# Side-chain changes in a minibinder against CheW

The target is the chemotaxis protein CheW from Bacillota, an adaptor that couples chemoreceptors to the kinase CheA.

Target sequence: MASDLNKYVIFKLIDEYYGLDIENVISVEKMQEFTRIPNAPSYVRGVINLRGEVIPVIDLREKLGLELKSTDENTRIIIVSESEINLGIIVDSSSEVLEIQRSLIDKPLASEEESNNYLKGIGKVDGRLIIIIDLEKLIEA

Starting binder, 88 residues: NGKRENFKDFLLAILLLKIIYEAAKNKGEESEELKERARKKVKKFREEGGDIKNLFDSMAAMSELFFKLFGDEYKKEFDEIFEELRNQ

The two are predicted to dock like this:
Amino acid sequence: MASDLNKYVIFKLIDEYYGLDIENVISVEKMQEFTRIPNAPSYVRGVINLRGEVIPVIDLREKLGLELKSTDENTRIIIVSESEINLGIIVDSSSEVLEIQRSLIDKPLASEEESNNYLKGIGKVDGRLIIIIDLEKLIEA
Amino acid sequence: NGKRENFKDFLLAILLLKIIYEAAKNKGEESEELKERARKKVKKFREEGGDIKNLFDSMAAMSELFFKLFGDEYKKEFDEIFEELRNQ
């Protein structure tokens, strides 16, 4: 019985690994051309038409205030769903899905939560720290 | 006008445009259900203290992109629904 296991789509920003609950992930796409949106926040690269749906795409490094990075062959767009919104999130790379036992996901320290309210937890799997993201809070930030 | 929206309001604008487009594309009960979804979201945004004028101004600015992406077959119906929501 695997009821204590959650699956996460793993992605990388700079040198850190992050996890998104697979239930929030629609797909992982290669980079493509965007249609620019007027008056959007700076981290919104534009929109794409993905199988007939308009999906806004953001640069996650820029949204989180991290140093910017040029697109390369590893760059991916993770298509996520929260509530009724589909959103594309540009990340440095994403090629893995990992199962992480819920008991192995620690709550963030109070100081970490104050600095980054979108942290849901920290998992340690196969010698790696995986920063578990609360998608709703990430969108709200 | 160079105002920047917070991200949540920007996402709401996109969602409303999608709902209005689908309502314009559909007929009868399906269209009315979609219109009601949009009305409820606008009402909730207003109740939460949202800037209704800025929301609809942003939607108007983005609507040209929606028609370039989806074509303008339902533009008349779309515009009618858009104005109905704006005037509630």
């Amino acid at each position: 019985m695997a009821s204590d296991l959650n699956k996460y789509v793993i992605f990388k920003l700079i040198d850190e690994y992050y996890g998104l609950d697979i239930e929030n992930v629609i797909s992982v796409e290669k980079m493509q051309e965007f249609t620019r949106i007027p008056n959007a926040p700076s981290y919104v690269r534009g929109v794409i038409n993905l199988r007939g749906e308009v999906i806004p795409v953001i640069d996650l490094r820029e949204k989180l205030g991290l140093e910017l990075k040029s697109t390369d062959e590893n760059t991916r767009i993770i298509i996520v769903s929260e509530s009724e919104i589909n959103l594309g999130i540009i990340v440095d790379s994403s090629s893995e899905v990992l199962e992480i036992q819920r008991s192995l996901i620690d709550k963030p320290l109070a100081s970490e939560e104050e600095s980054n309210n979108y942290l849901k937890g920290i998992g340690k799997v196969d010698g790696r720290l995986i920063i578990i993201i609360d998608l709703e809070k990430l969108i709200e930030a | 006008n160079g105002k920047r929206e917070n991200f949540k309001d920007f996402l709401l604008a996109i969602l409303l445009l999608k709902i209005i487009y689908e309502a314009a594309k559909n007929k009868g009960e399906e269209s009315e259900e979609l219109k009601e979804r949009a009305r409820k979201k606008v009402k909730k945004f207003r109740e939460e203290g949202g800037d209704i004028k800025n929301l609809f101004d942003s939607m108007a600015a983005m609507s040209e992109l929606f028609f370039k992406l989806f074509g303008d077959e339902y533009k008349k119906e779309f515009d009618e629904i858009f104005e109905e929501l704006r005037n509630q």

The site on CheW spans a loop from T35 to V44, strand residues including V54, P56, I58, I85 and L87, and the helical residues K63 and I139. It is largely nonpolar, but also includes the acidic E53 and E84.

In the starting binder, helix 1 presents F7, F10, L11, L15 and K18 to this surface. Helix 2 supplies R37 and K41, and helix 3 adds M62, L65, F66 and neighbors L69 and F70. All structures and binding outcomes here are computed, not measured. Each candidate is built from the best design so far and compared with it.

## F7D/K41Y

What happens with aspartate at position 7 in helix 1 and tyrosine at 41 in helix 2?

Prediction: Computed affinity falls. Binder F7 lies against target Y43, I58, K63, L87 and I139, while binder K41 forms a salt bridge with target E84. The candidate cannot be placed reliably, so its contacts are unknown. Losing either the ring or the positive charge could be responsible.

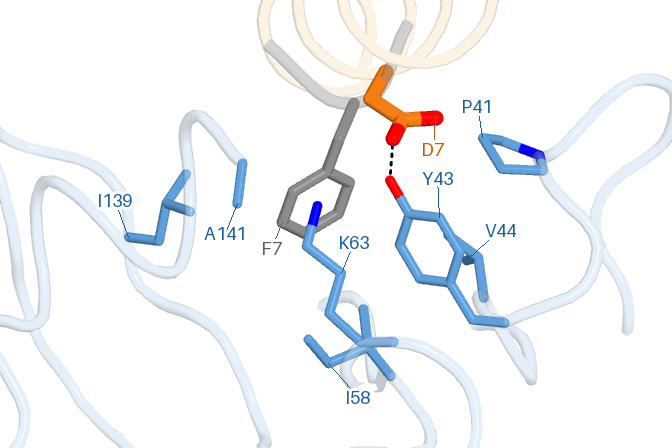
F7D near target Y43, I58, K63 and I139, with the old side chain gray, the new one orange and target residues blue. Each close-up shows one of several predicted models, with close polar atoms joined by dashes; the text goes by what most predictions agree on, which may be fewer bonds.

## R4E/L11S

How does the binder fare with a charge reversal in its opening loop and serine in helix 1?

Prediction: Modelled binding is reduced. Binder R4 has no stable partner in the starting design, whereas L11 touches target I85. The new binding geometry is uncertain, but a small polar serine would plausibly cover that isoleucine less well than leucine does.

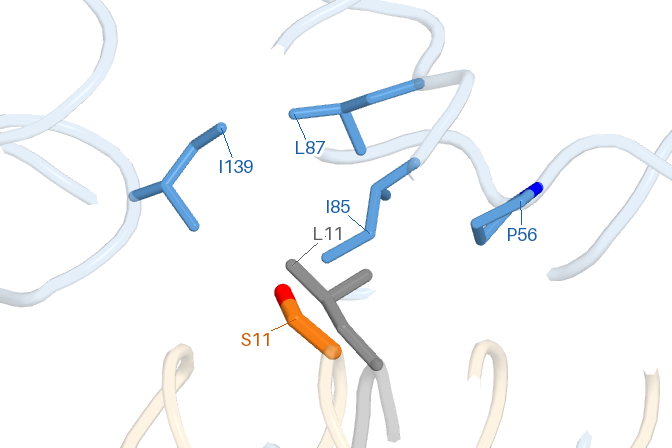
L11S beside target P56, I85, L87 and I139.

## F7Y/K41T

What if the ring at position 7 gains a hydroxyl and K41 becomes threonine?

Prediction: Predicted affinity falls, and no dependable model of the complex emerges. The hydroxyl may be unwelcome among the mostly nonpolar neighbors of binder F7, and threonine cannot keep the salt bridge to target E84. The two effects cannot be separated.

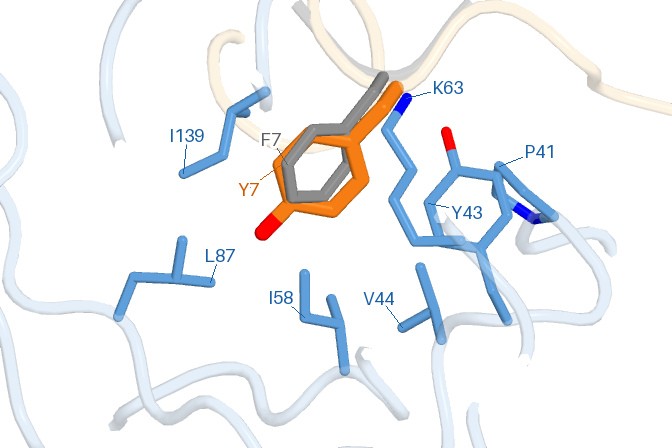
F7Y among target Y43, I58, K63, L87 and I139.

## L15W

What does tryptophan do at position 15 in helix 1?

Prediction: It reduces predicted binding. The original leucine rests against target E84 and I85. A bulky indole may not fit there, although this candidate's placement is too uncertain to show a clash.

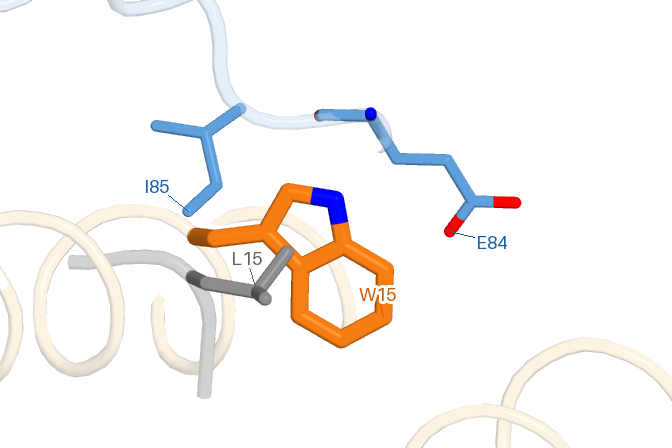
L15W next to target E84 and I85.

## K18Y

How does tyrosine compare with lysine at position 18 in helix 1?

Prediction: Expected affinity falls, so the starting binder remains the best design so far. Its lysine pairs with target E53, lies against target V54 and hydrogen-bonds to that valine's backbone. Tyrosine's contacts cannot be assigned with confidence, but losing the charge pair is a likely cost.

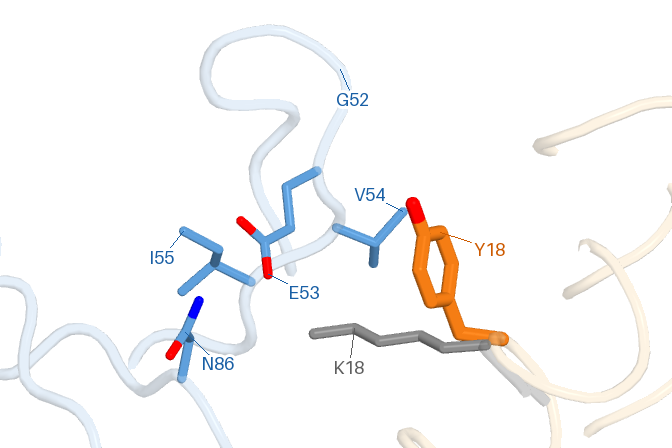
K18Y near target G52, E53 and V54.

## L69I

What follows when leucine 69 in helix 3 becomes its isomer, isoleucine?

Prediction: Predicted affinity rises sharply, and L69I is carried forward. Both side chains touch target V54, while elsewhere binder I14 gains contact with target I37 and P56. Branching closer to the backbone may let the helices settle differently, but the contact at position 69 does not itself explain the gain.

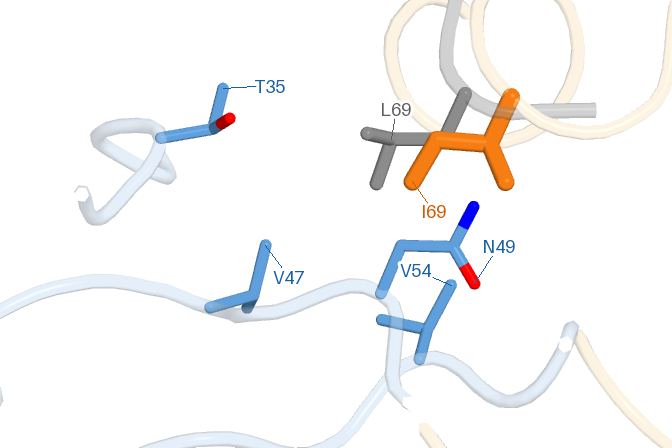
L69I with target T35, V47, N49 and V54.

## R4I/E5L

What if two charged residues in the binder's opening loop become nonpolar?

Prediction: Modelled binding is greatly improved, and both changes are kept. In the L69I design, binder R4 reaches target E140 and A141, and binder E5 has no lasting contact. Now I4 lies against target N39, and the L5 backbone hydrogen-bonds to the backbone of that asparagine. Binder N1 and S58 also gain hydrogen bonds to it, although I14 loses its recent contacts. Anchoring on target N39 probably helps, but neither change can be credited alone.

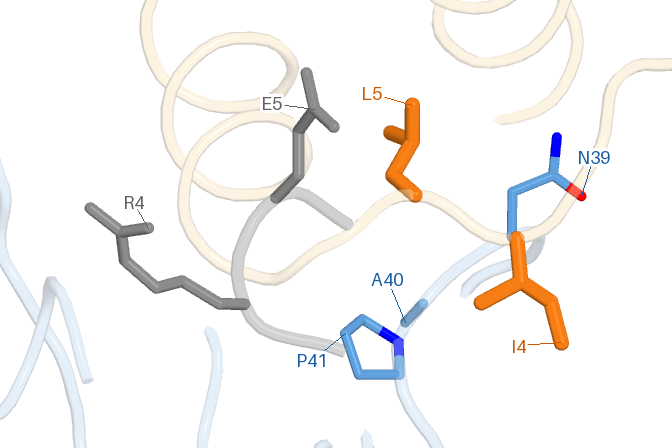
R4I/E5L near target N39, A40 and P41, with the old binder laid onto the new pose.

## F10I

How does isoleucine compare with phenylalanine at position 10 in helix 1?

Prediction: Computed affinity falls steeply. The ring spans target I37, A40, P41, V44 and P56, of which isoleucine reaches only A40 and V44. The hydrogen bonds from binder N1 and S58 to target N39 also disappear. Nonpolar character alone seems insufficient here without the ring's size and shape.

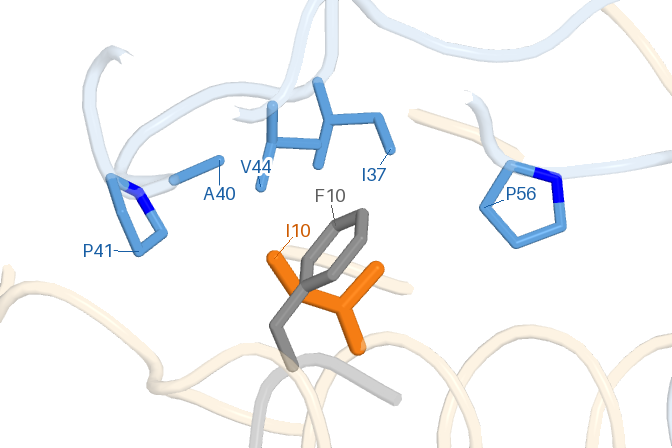
F10I among target I37, A40, P41, V44 and P56.

## F7D/F66M

What comes of pairing aspartate at 7 with methionine at 66 in helix 3?

Prediction: Predicted binding is greatly reduced. Binder D7 hydrogen-bonds to target Y43 and forms a salt bridge with K63, but gives up target V44, I58, L87 and I139. Binder M66 loses the hold that F66 has on target V54. The new polar bonds apparently cannot repay the nonpolar packing lost at the two positions.

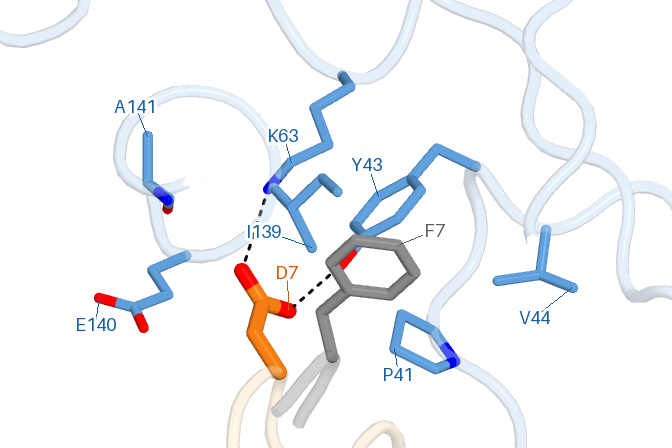
F7D near target Y43, V44, K63 and I139.

## F10I/A61M

What if isoleucine at 10 comes with methionine at 61 in helix 3?

Prediction: There is a large fall in expected affinity. Binder I10 retains only target A40, while binder M61 touches target P38 just as alanine does. Binder S58 also leaves target N39. The result resembles F10I alone, suggesting that the longer methionine offers little compensation.

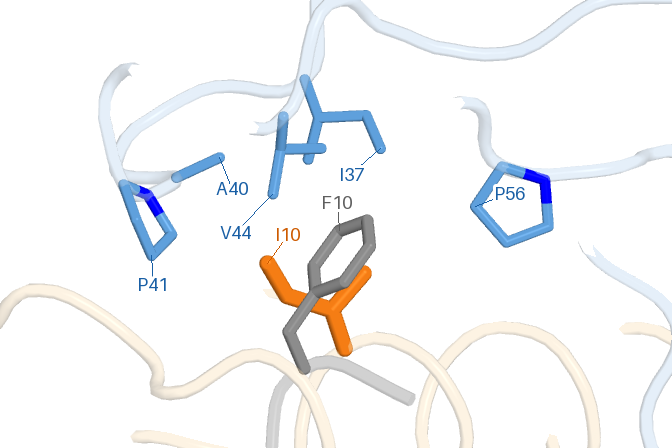
F10I with target I37, A40, P41, V44 and P56.

## A61D/K76E

What do acidic side chains do at 61 in helix 3 and 76 in helix 4?

Prediction: Modelled binding is essentially unchanged, and neither change is kept. Binder D61 stays against target P38 and adds a hydrogen bond to target N39, while binder N1 loses its own, perhaps an even trade. Position 76 has no persistent target contact with either charge.

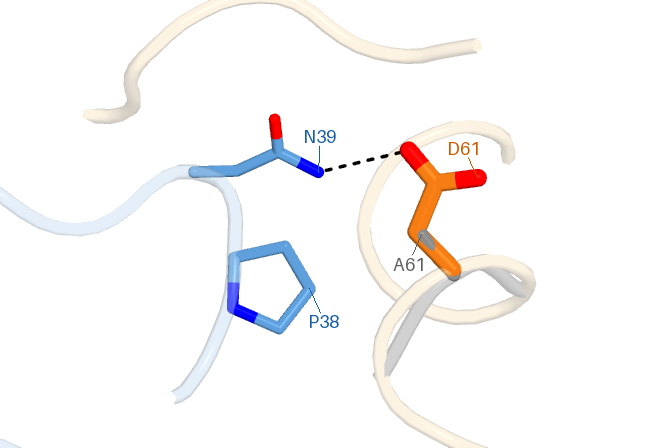
A61D beside target P38 and N39.

## N1H/M62Y

How does the binder respond to histidine at its N terminus and tyrosine at 62 in helix 3?

Prediction: Its predicted affinity falls. Binder Y62 keeps methionine's contacts with target I37 and P38 and adds hydrogen bonds to the backbone of target P38 and N39. However, binder positions 1 and 58 let go of target N39, and binder A61 leaves target P38. The larger ring may make its bonds at its neighbors' expense, though H1 could share the blame.

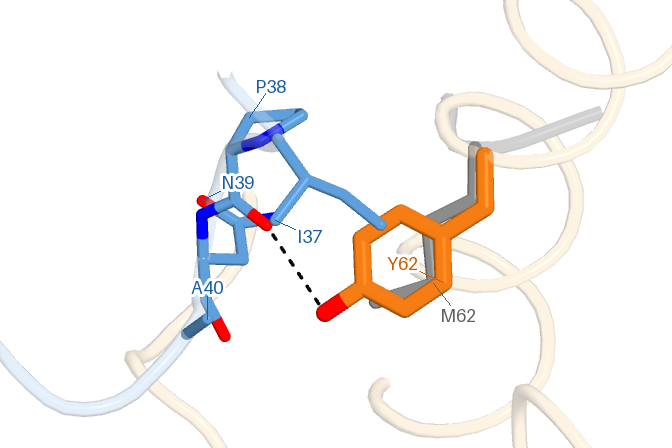
M62Y against target I37, P38, N39 and A40.

## A61E/L65V

What happens when helix 3 takes glutamate at 61 and valine at 65?

Prediction: Computed binding is improved, and both changes are carried forward. Binder E61 exchanges alanine's contact with target P38 for a hydrogen bond to target N39, which loses its bonds to binder N1 and S58. The smaller V65 keeps target T35 and I37 but no longer reaches V47, and binder F7 gains target P41. The pair may seat the target loop better, with each change's share unknown.

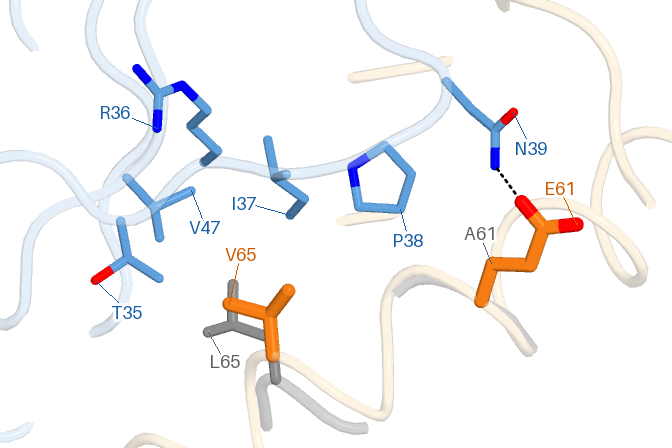
A61E/L65V along target T35, I37, P38, N39 and V47.

## F7Q/S58L

What is the effect of glutamine at 7 together with leucine at 58 in helix 3?

Prediction: Predicted affinity falls a long way. Binder Q7 hydrogen-bonds to target Y43, K63 and the I139 backbone, but loses target P41, V44, I58 and L87. Binder L58 only grazes target N39, where serine sits closely, and binder I4 and L5 lose that residue too. Even an uncharged polar group seems a poor substitute for the ring, though the loosened loop may also matter.

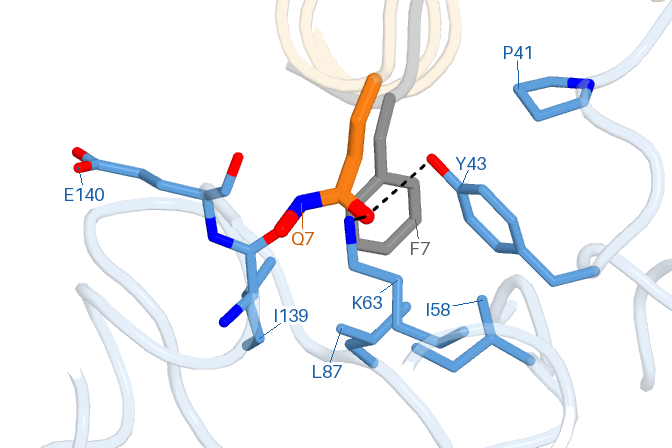
F7Q among target Y43, I58, K63, L87 and I139.

## I14M/I69E

What if isoleucines 14 in helix 1 and 69 in helix 3 become methionine and glutamate?

Prediction: Expected affinity holds about level, and the pair is not adopted. Binder M14 packs against target I37, V54 and P56, which I14 only skims. Binder E69 replaces packing against target N49 with hydrogen bonds to target T35 and N49, and also touches V54. Both changes may be tolerated, or one may offset the other.

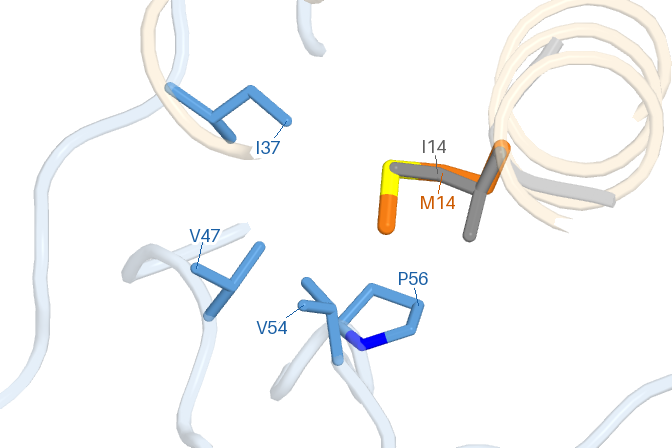
I14M facing target I37, V47, V54 and P56.

## I4L/F66R

How do leucine in the opening loop and arginine at 66 affect the design?

Prediction: They reduce modelled binding. Binder L4 keeps target N39 and adds A40, and binder R66 still touches target V54. Despite some gains elsewhere, binder V65, I69 and F70 lose target I37, N49 and G52, respectively. A charge beside the nonpolar valine may disturb helix 3, but arginine is not tested alone.

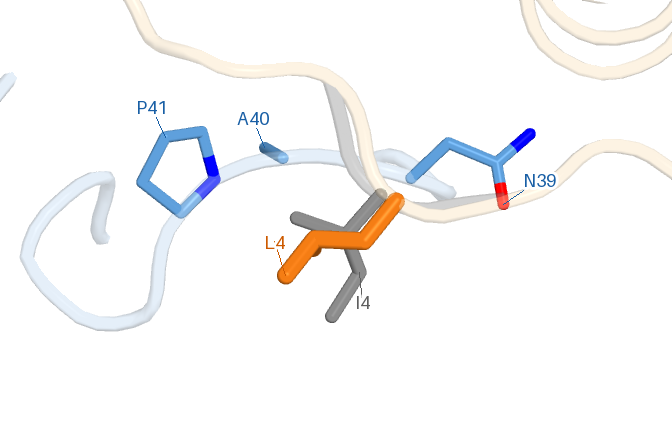
I4L near target N39, A40 and P41.

## F66I/F70R

What happens when two phenylalanines in helix 3 become isoleucine and arginine?

Prediction: Predicted binding is about unchanged, so the best design so far keeps both rings. The new side chains both maintain contact with target V54, and binder R70 hydrogen-bonds to the backbone of target G52, where F70 simply packs. This patch does not appear to require aromatic residues.

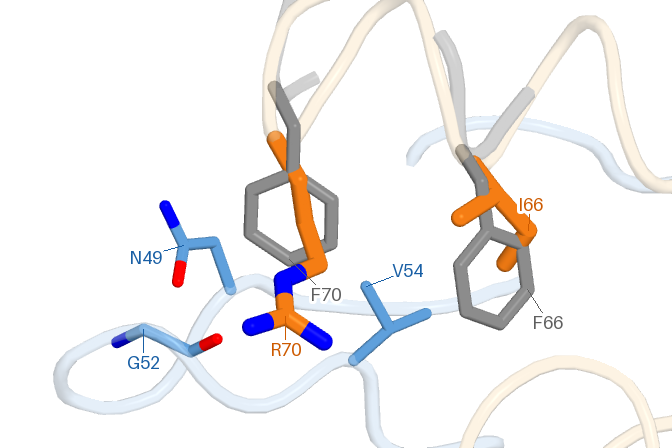
F66I/F70R beside target N49, G52 and V54.

## K3N/F7D

What results from asparagine at 3 in the opening loop plus aspartate at 7?

Prediction: Computed affinity falls sharply. Binder position 3 only brushes target N39 before and after. Binder D7 bonds to target Y43 and K63 and touches A141, but abandons target P41, V44, I58, L87 and I139. The missing ring is therefore the likelier cause.

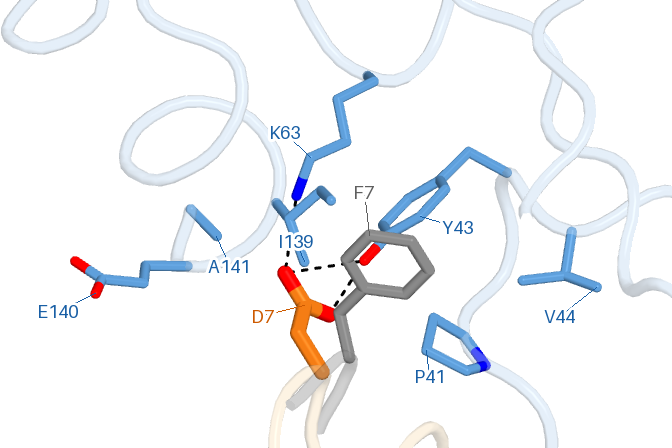
F7D with target P41, Y43, K63, I139 and A141.

## R4I/E5L/A61E/L65V/L69I

The best design overall carries these five changes, and its predicted binding is greatly improved over the start.

Final sequence: NGKILNFKDFLLAILLLKIIYEAAKNKGEESEELKERARKKVKKFREEGGDIKNLFDSMAEMSEVFFKIFGDEYKKEFDEIFEELRNQ

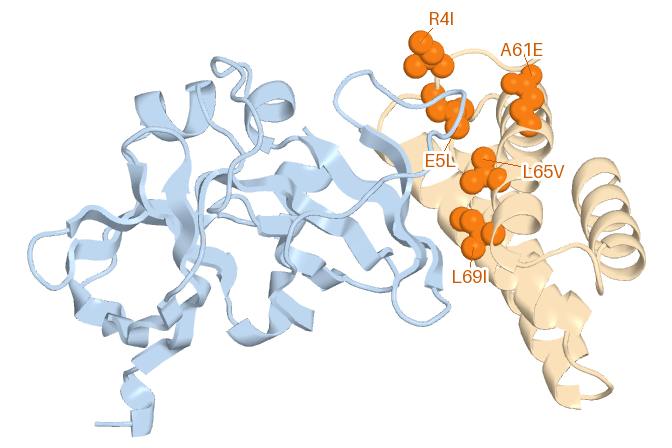
The final complex, with the target pale blue, the binder pale orange and side chains that differ from the start as orange spheres.

## What CheW wants from a binder

The predictions favor phenylalanine at binder positions 7 and 10, the first against target Y43, I58, L87 and I139, the second against target I37, P41 and P56. They also favor retaining binder L11 and L15, along with positive charges at binder K18, facing target E53, and at R37 and K41, facing target E84. Support for R37 comes from its contact alone, and F7, L11 and K41 are changed only alongside other residues.

Around target N39, the preferred binder has nonpolar I4 and L5 and a hydrogen-bonding E61, the last combined with a compact V65 against target T35 and I37. Isoleucine is strongly preferred to leucine at binder position 69. There is some latitude nearby, since I14M/I69E and F66I/F70R each leave predicted binding about the same.

The predictions argue against polar replacements at binder position 7, isoleucine at 10, tryptophan at 15 and tyrosine at 18, and more tentatively against serine at 11, tyrosine at 62 and arginine at 66. Above all, they favor keeping broad nonpolar packing over trading it for extra hydrogen bonds or salt bridges.